Designing a minibinder against a Haloglomus ester cyclase

The target is an ester cyclase from Haloglomus, or possibly one domain of it. Its binding site combines helices and loops, with hydrophobic patches bordered by acidic residues. The binder is an 86-residue helical miniprotein. All structures and outcomes here come from a structural model, so they are plausible predictions that no experiment has checked.

Target sequence: MDASTATPTTVRERLTEAWNDHDREAMAERYAEELAVPNAEPDTRSRAEQLDAEMAFFESFPDATATIQDLFAAPDGDRVFVRWHVTATHDGNFAGIAPTGNSLSYEEWALYEVADGHITGIRATRDSLEMLEQLDALDWPPEEGEGSW

Starting binder: MKEKYKEIREKLLNDVSQLIFSVHENKTEEVIKLLRKIRELIKDFPKQYKVAEEALKKAEKGEPVDYFKLYRAVFYVINELNKLSQ

Predicted structure:
């Protein structure tokens, strides 16, 4: 309700709440229309594209839940750092991996830029190898046997 | 030679990490770009190279790609490069 008085940490906390509800509209209220994503190509992303990616994640992990571990604002007042931990069950196709029923547990580190109460930039990193390991995607050769490729 | 294997392994880890999310998010141009990089990095592993080449050709044609097979091929190479760099 108080988006007009929101600090970067409050905006980022509200995003976590909306994310945990898997609520596209509530998440949309946290984002500007365009986001800078400086380590991506292209280095911008529309609000709709960001929401589509998040909703696709929830299709694969319908019980996904994130817990903030660290949250603090930069001295300039325009940025907030978050470290959050995600838990989920792999119940849908993810990146071409058929549902395994396995548990997923990983950490994400991200820097968010905030202006006028809305997120305007995201720079995030996560351990994708850890995720693939939890989804049984690292074993070679396939079940049929070594060298059957 | 050991330092070159470490460098290739690090590039592979980075590229496959980006590939996973690019595939999931349907970023077709980025997927194709990453598949080209991965194919070249694993050219000395003929079985896995063939898997990457097939994935790239299908992606360029807009045909379904077996990404699970590709991930396993890439991680096999990553593990072998780790052994060779020890």
């Amino acid at each position: 309700m108080d988006a007009s008085t929101a600090t970067p940490t409050t905006v980022r906390e509200r995003l976590t709440e909306a994310w945990n509800d898997h609520d596209r509209e509530a998440m949309a209220e946290r984002y500007a229309e365009e986001l800078a994503v400086p380590n991506a190509e292209p280095d911008t992303r529309s609000r709709a594209e960001q929401l589509d990616a998040e909703m696709a994640f929830f299709e694969s992990f319908p019980d996904a839940t994130a817990t903030i571990q660290d949250l603090f604002a930069a001295p300039d007042g325009d940025r907030v750092f978050v470290r959050w931990h995600v838990t989920a069950t792999h119940d849908g196709n993810f990146a071409g991996i058929a549902p395994t029923g396995n548990s997923l547990s990983y950490e994400e580190w991200a820097l968010y830029e905030v202006a006028d109460g809305h997120i305007t930039g995201i720079r995030a990193t996560r351990d994708s190898l850890e995720m693939l390991e939890q989804l049984d995607a690292l074993d070679w050769p396939p079940e049929e046997g070594e060298g059957s490729w | 030679m050991k330092e070159k294997y470490k460098e290739i392994r690090e590039k592979l880890l980075n590229d496959v990490s980006q590939l996973i999310f690019s595939v999931h998010e349907n970023k077709t141009e980025e997927v194709i770009k990453l598949l080209r990089k991965i194919r070249e990095l694993i050219k000395d592993f003929p079985k896995q190279y063939k898997v990457a080449e097939e994935a790239l050709k299908k992606a360029e044609k807009g045909e379904p790609v077996d990404y699970f097979k590709l991930y396993r091929a890439v991680f096999y190479v990553i593990n072998e490069l780790n052994k060779l760099s020890q």

Each variant carries substitutions in the binder and is compared with the parent sequence, the best design up to that point.

Problem: In the computational model, does changing His24 to Glu, Gln48 to Glu and Phe68 to Tyr tighten or loosen the complex?

Solution: It loosens the modelled complex greatly, leaving no reliable placement. In the parent, His24 on helix 1 hydrogen-bonds to the backbone of target Ala56 and Ala95, Gln48 touches target Trp140, and Phe68 meets target Ile97 and Ala137. Added negative charge may suit this acidic target poorly, but no substitution is isolated.

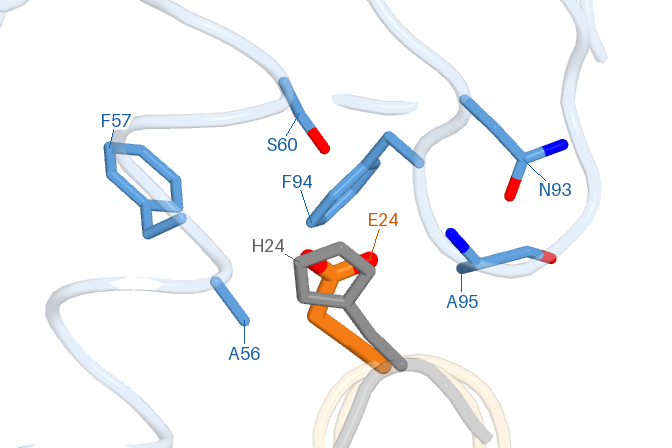
His24 to Glu, laid onto the parent's pose near target Ala56, Phe94 and Ala95, with the old side chain gray, the new one orange and target residues blue. These views use one predicted model apiece and draw its polar contacts as dashes; the text follows the consensus of the predictions, so the two can differ.

Problem: Would Glu25 to Asp, Phe75 to Arg and Tyr76 to Ile be a predicted gain or loss for binding?

Solution: A large loss, and the model cannot settle on a pose. Parent Glu25 touches target Ala53, while on helix 4, Tyr76 meets target Trp140 and Phe75 rests against target Leu129, Leu132 and Leu138. Putting a charge among those leucines is a plausible cause, though not a proven one.

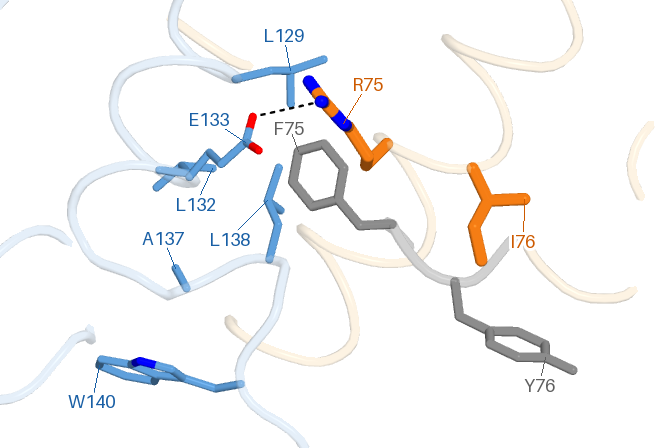
Phe75 to Arg and Tyr76 to Ile, near target Leu129, Leu132, Leu138 and Trp140.

Problem: Does Lys69 to Arg make a better binder in the model?

Solution: No, predicted binding is about the same. Both long, positive side chains reach from helix 4 to target Trp149. Arginine adds a hydrogen bond to the backbone of target Ser148 without evident benefit, so Lys69 stays.

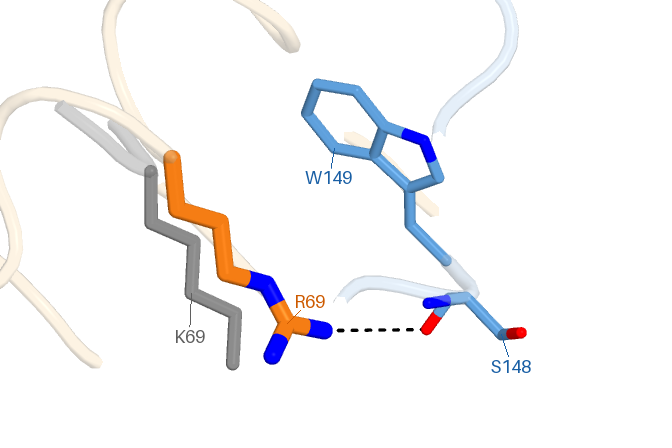
Lys69 to Arg, beside target Ser148 and Trp149.

Problem: Is combining His24 to Phe, Glu25 to Tyr and Val51 to Leu predicted to be harmful or helpful?

Solution: Very harmful, apparently, with no dependable pose. The parent residues touch target Phe94, Ala53 and Trp149, respectively, and all the replacements are larger. Phenylalanine also cannot make histidine's side-chain hydrogen bonds. Either crowding or lost bonding could be responsible.

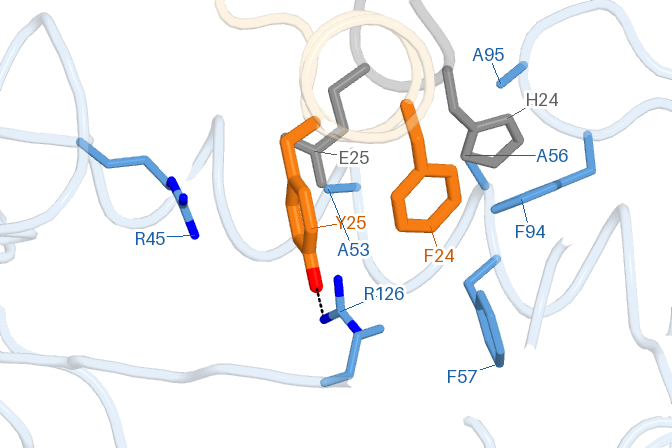
His24 to Phe and Glu25 to Tyr, near target Ala53, Ala56, Phe94 and Ala95.

Problem: Does Asn79 to Tyr tighten or loosen the modelled complex?

Solution: It tightens it in the model. Asn79 on helix 4 has no lasting target contact, whereas tyrosine reaches target Trp140 and Pro142, both good partners for an aromatic ring. Binder Lys47 also gains a salt bridge with target Glu144, while binder Gln48 and Arg72 leave Trp140. This variant becomes the parent sequence.

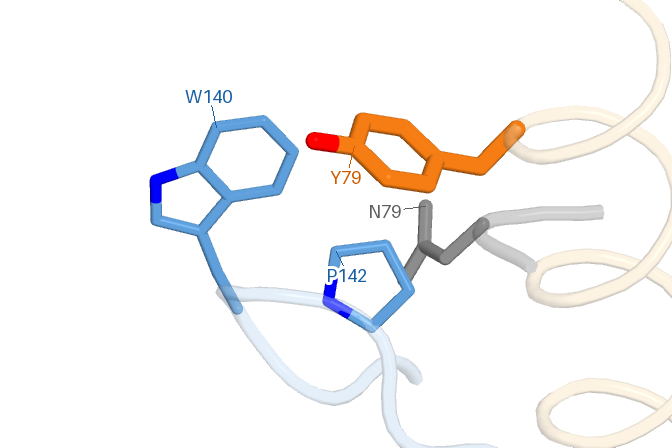
Asn79 to Tyr, beside target Trp140 and Pro142.

Problem: Would Phe21 to Lys, Glu30 to Gly and Arg72 to Glu be a gain or a loss for computed binding?

Solution: A large loss, with no trustworthy placement. Parent Phe21 lies against target Phe94, Arg126 and Met131, and Glu30 only grazes target Glu41. Arg72 forms a salt bridge with target Asp139, which glutamate would be expected to repel. Losing the ring and reversing the charge could each contribute.

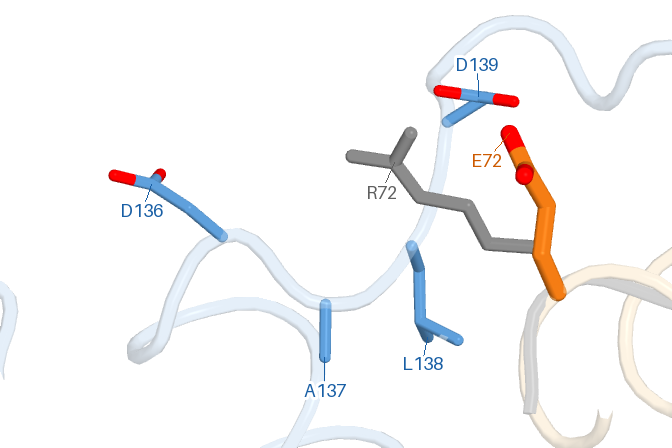
Arg72 to Glu, laid onto the parent's pose near target Asp136, Ala137 and Asp139.

Problem: Is Lys47 to Gln predicted to make a better binder?

Solution: No, a much worse one. Neutral glutamine on helix 3 gives up the salt bridge with target Glu144 and merely brushes target Trp149. Binder Gln48 also loses its hydrogen bond to the Glu144 backbone. The positive charge may help hold this acidic loop in this parent.

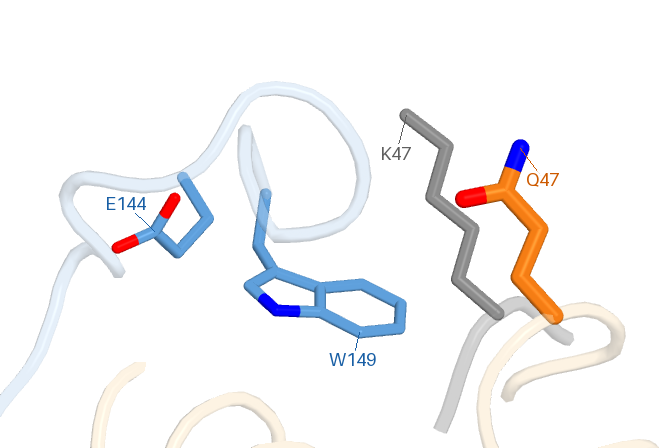
Lys47 to Gln, near target Glu144 and Trp149.

Problem: Is the combination of Glu30 to Met, Lys37 to Pro and Phe75 to Met harmful or helpful in the model?

Solution: Harmful, apparently. Met30 contacts target Glu41. Position 37 has no steady contact either way, but proline may disturb helix 2. Met75 sits among the target leucines yet lacks phenylalanine's contacts with target Trp140 and Pro142. Binder Arg72 also loses hydrogen bonds, so the cause is unresolved.

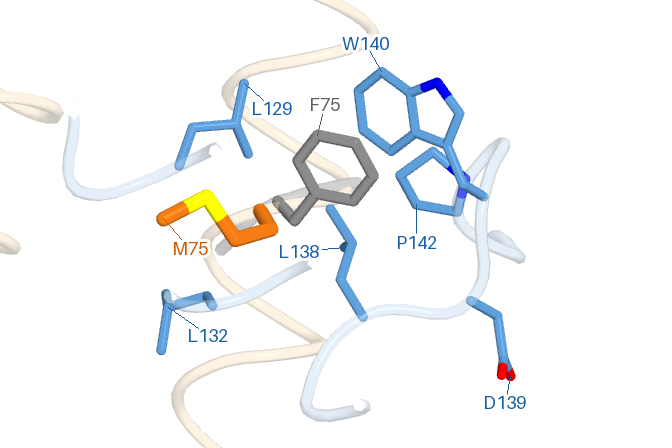
Phe75 to Met, near target Leu129, Leu132, Leu138 and Trp140.

Problem: In the computational model, does Arg72 to His tighten or loosen the complex?

Solution: It loosens the modelled complex. Arginine reaches from helix 4 to hydrogen-bond with the backbone of target Asp136 and Ala137 and pair with target Asp139. Histidine, shorter and mostly neutral, touches target Trp149 instead. Arginine's reach and charge probably both matter.

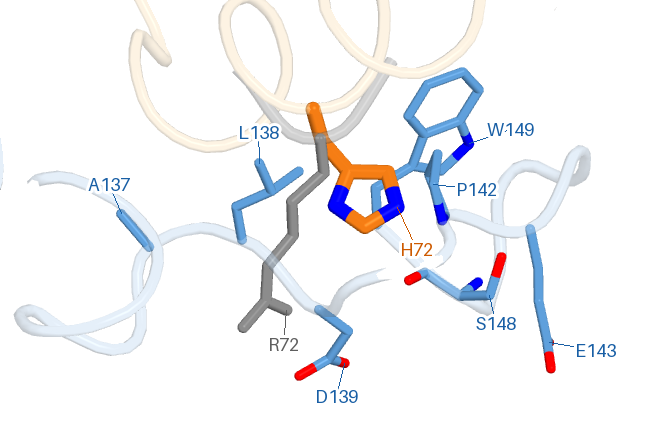
Arg72 to His, near target Ala137, Asp139 and Trp149.

Problem: Would Ser17 to Tyr, Lys33 to Ala and Arg72 to Lys be a predicted gain or loss?

Solution: A large loss, and the pose becomes uncertain. Ser17 on helix 1 hydrogen-bonds to target Ser128, where tyrosine may be too bulky. Lys33 hardly reaches target Glu41. Lys72 keeps the charge but lacks arginine's forked hydrogen-bonding group. Their separate effects are unknown.

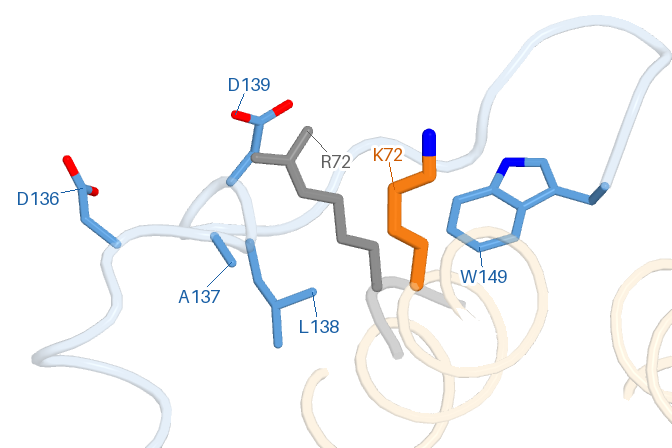
Arg72 to Lys, near target Asp136, Ala137 and Asp139.

Problem: Does Phe21 to Glu make a better binder, according to the model?

Solution: No, a far worse one, with no convincing pose. The ring on helix 1 covers target Phe94, Met131 and Arg126. Although glutamate could in principle pair with that arginine, this position appears to need a hydrophobic surface, consistent with the earlier variant containing Lys21.

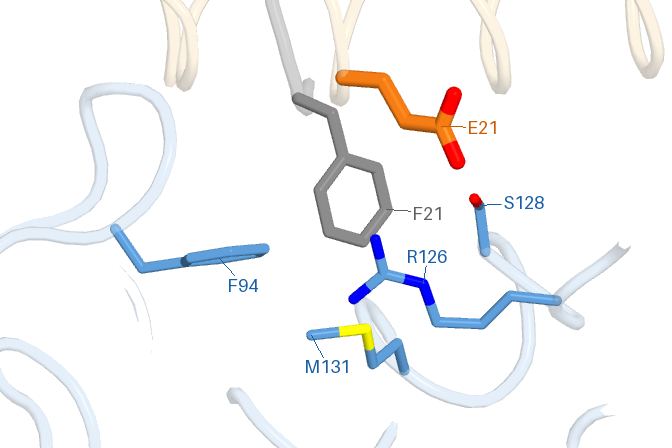
Phe21 to Glu, near target Phe94, Arg126 and Met131.

Problem: Is Phe68 to Lys predicted to be harmful or helpful?

Solution: Very helpful, apparently. Phenylalanine on helix 4 touches target Asp136 and Ala137. Lysine keeps the Ala137 contact and hydrogen-bonds to the Asp136 backbone, and its charge probably suits the acidic surroundings. Binder Lys47 loses its salt bridge, so that pairing is not always needed. This variant becomes the parent sequence.

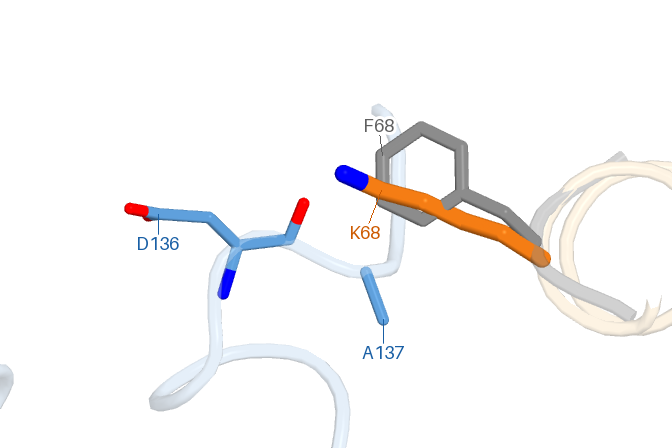
Phe68 to Lys, beside target Asp136 and Ala137.

Problem: Does changing Ser17 to Asn, Ala59 to Val and Tyr76 to Ile tighten or loosen the modelled complex?

Solution: It tightens it in the model. Asn17 keeps the hydrogen bond to target Ser128 and adds another to target Arg126. Position 59 stays clear of the target. Ile76 retains target Pro142, trading Glu143, Glu144 and Trp149 for Trp140 and Glu146. Credit belongs to the set, though Ile76, earlier part of a losing variant, is evidently tolerated here. All three substitutions enter the parent sequence.

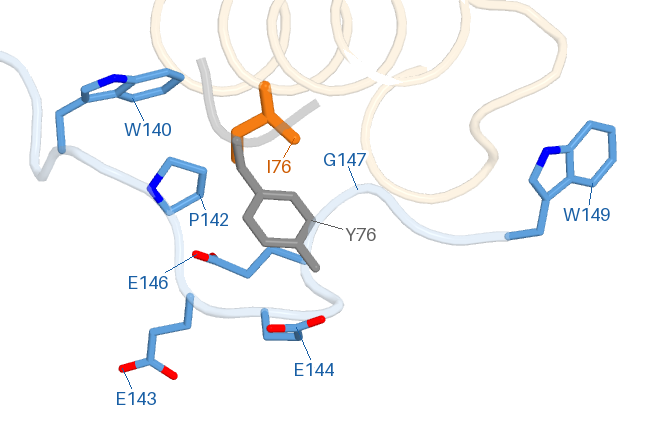
Tyr76 to Ile, near target Trp140, Pro142 and Glu146.

Problem: Would Tyr79 to His be a gain or a loss for predicted binding?

Solution: Neither one. Histidine preserves the contacts with target Trp140 and Pro142, suggesting that a smaller flat ring suffices. Tyr79 stays.

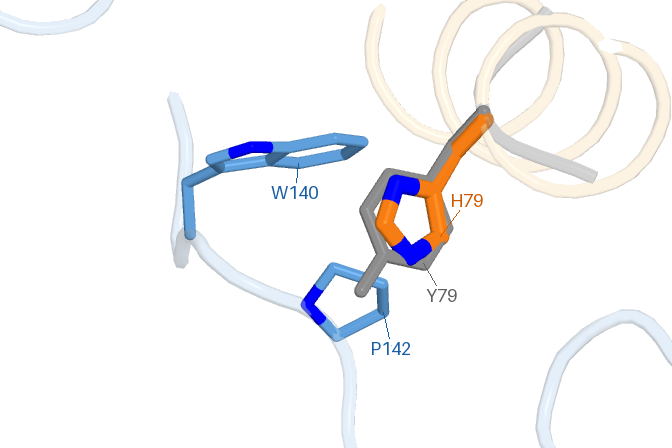
Tyr79 to His, beside target Trp140 and Pro142.

Problem: Are Gln18 to His, Lys37 to Glu and Phe75 to Ile together predicted to make a better binder?

Solution: No, a much worse one. His18 touches target Asn39 but loses glutamine's hydrogen bond to the backbone of target Glu41. Glu37 forfeits the salt bridge with that same glutamate. Ile75 trades target Ser128 and Leu132 for Leu138. Any of these could contribute.

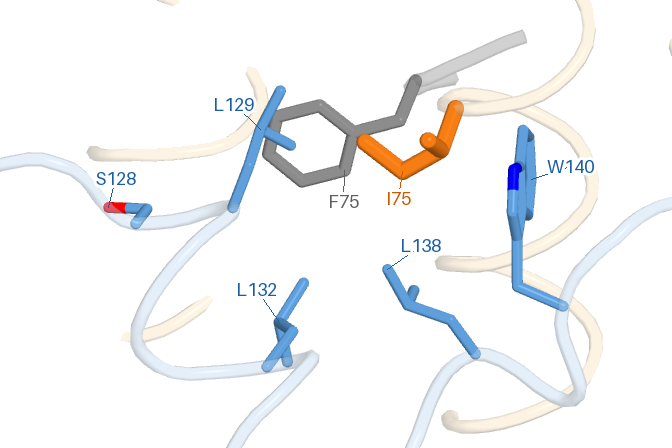
Phe75 to Ile, near target Leu129, Leu132, Leu138 and Trp140.

Problem: Is Glu30 to Leu harmful or helpful in the model?

Solution: Neither, apparently. This helix 2 position shifts its contact from target Pro42 to Glu41, and binder Lys33 gains a salt bridge with Glu41. The new contacts bring no clear predicted benefit, so Glu30 stays.

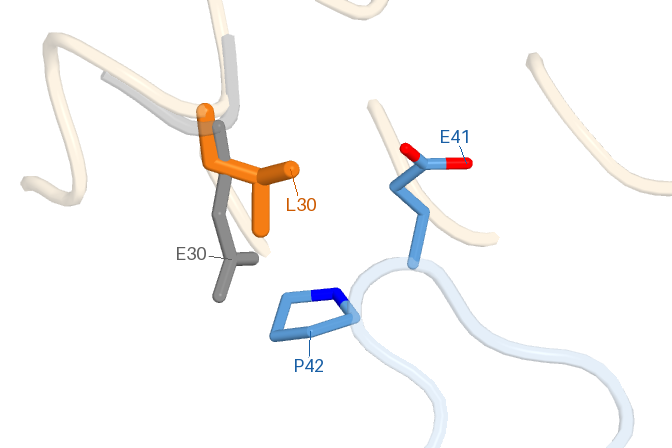
Glu30 to Leu, beside target Glu41 and Pro42.

Problem: In the computational model, does changing Glu25 to Leu, Glu30 to Ala and Ile76 to Leu tighten or loosen the complex?

Solution: Neither; predicted binding is essentially unchanged. Leu25 still touches target Ala53, Ala30 meets target Glu41, and Leu76 keeps target Trp140 and Pro142 while losing Glu146. These positions seem tolerant, although opposing effects could cancel. The parent sequence stands.

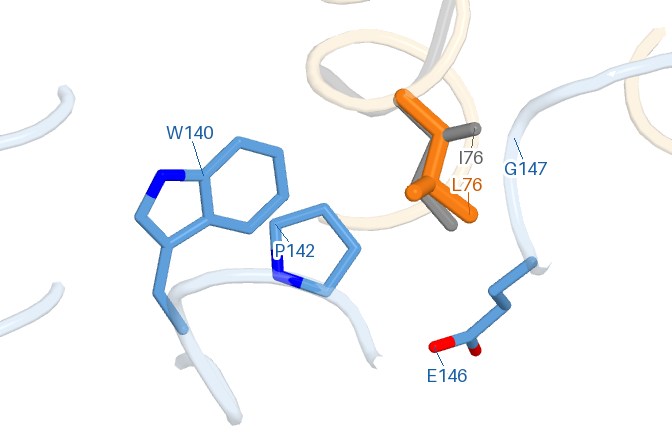
Ile76 to Leu, near target Trp140, Pro142 and Glu146.

The best design overall carries Ser17 to Asn, Ala59 to Val, Phe68 to Lys, Tyr76 to Ile and Asn79 to Tyr. It is predicted to bind far better than the start, with a confidently modelled interface.

Final binder: MKEKYKEIREKLLNDVNQLIFSVHENKTEEVIKLLRKIRELIKDFPKQYKVAEEALKKVEKGEPVDYKKLYRAVFIVIYELNKLSQ

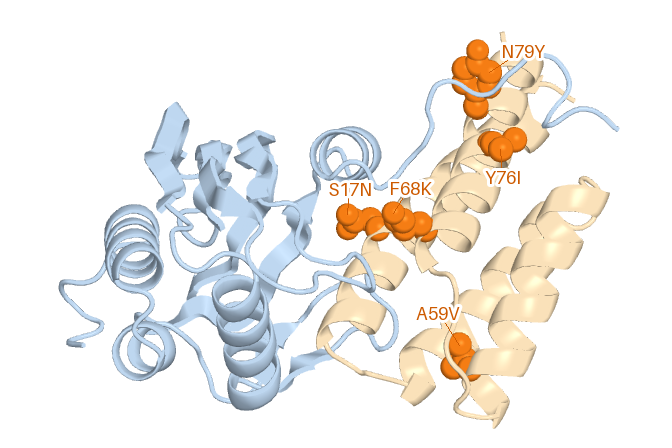
The whole final complex, with the target pale blue, the binder pale orange and side chains that differ from the start as orange spheres.

The predictions favor an interface carried by binder helices 1 and 4. On helix 1, they favor aromatic Phe21 against target Phe94 and Arg126. Compact hydrogen-bonding residues also appear suitable, with His24 reaching the backbone of target Ala56 and Ala95, and Asn17 reaching target Arg126 and Ser128.

On helix 4, they favor Lys68 and Arg72 beside the target's acidic loop, and a ring at 79, tyrosine or histidine, against target Trp140 and Pro142. Isoleucine or leucine fits at 76. Phe75 appears worth keeping against the target leucines, although it and His24 are only ever replaced in combination.

The model argues against a charge at binder position 21, histidine at 72, neutralizing Lys47 when it pairs with target Glu144 and, less certainly, new acidic residues facing the target's own. Extra contacts around binder positions 30 and 69 offer little predicted gain.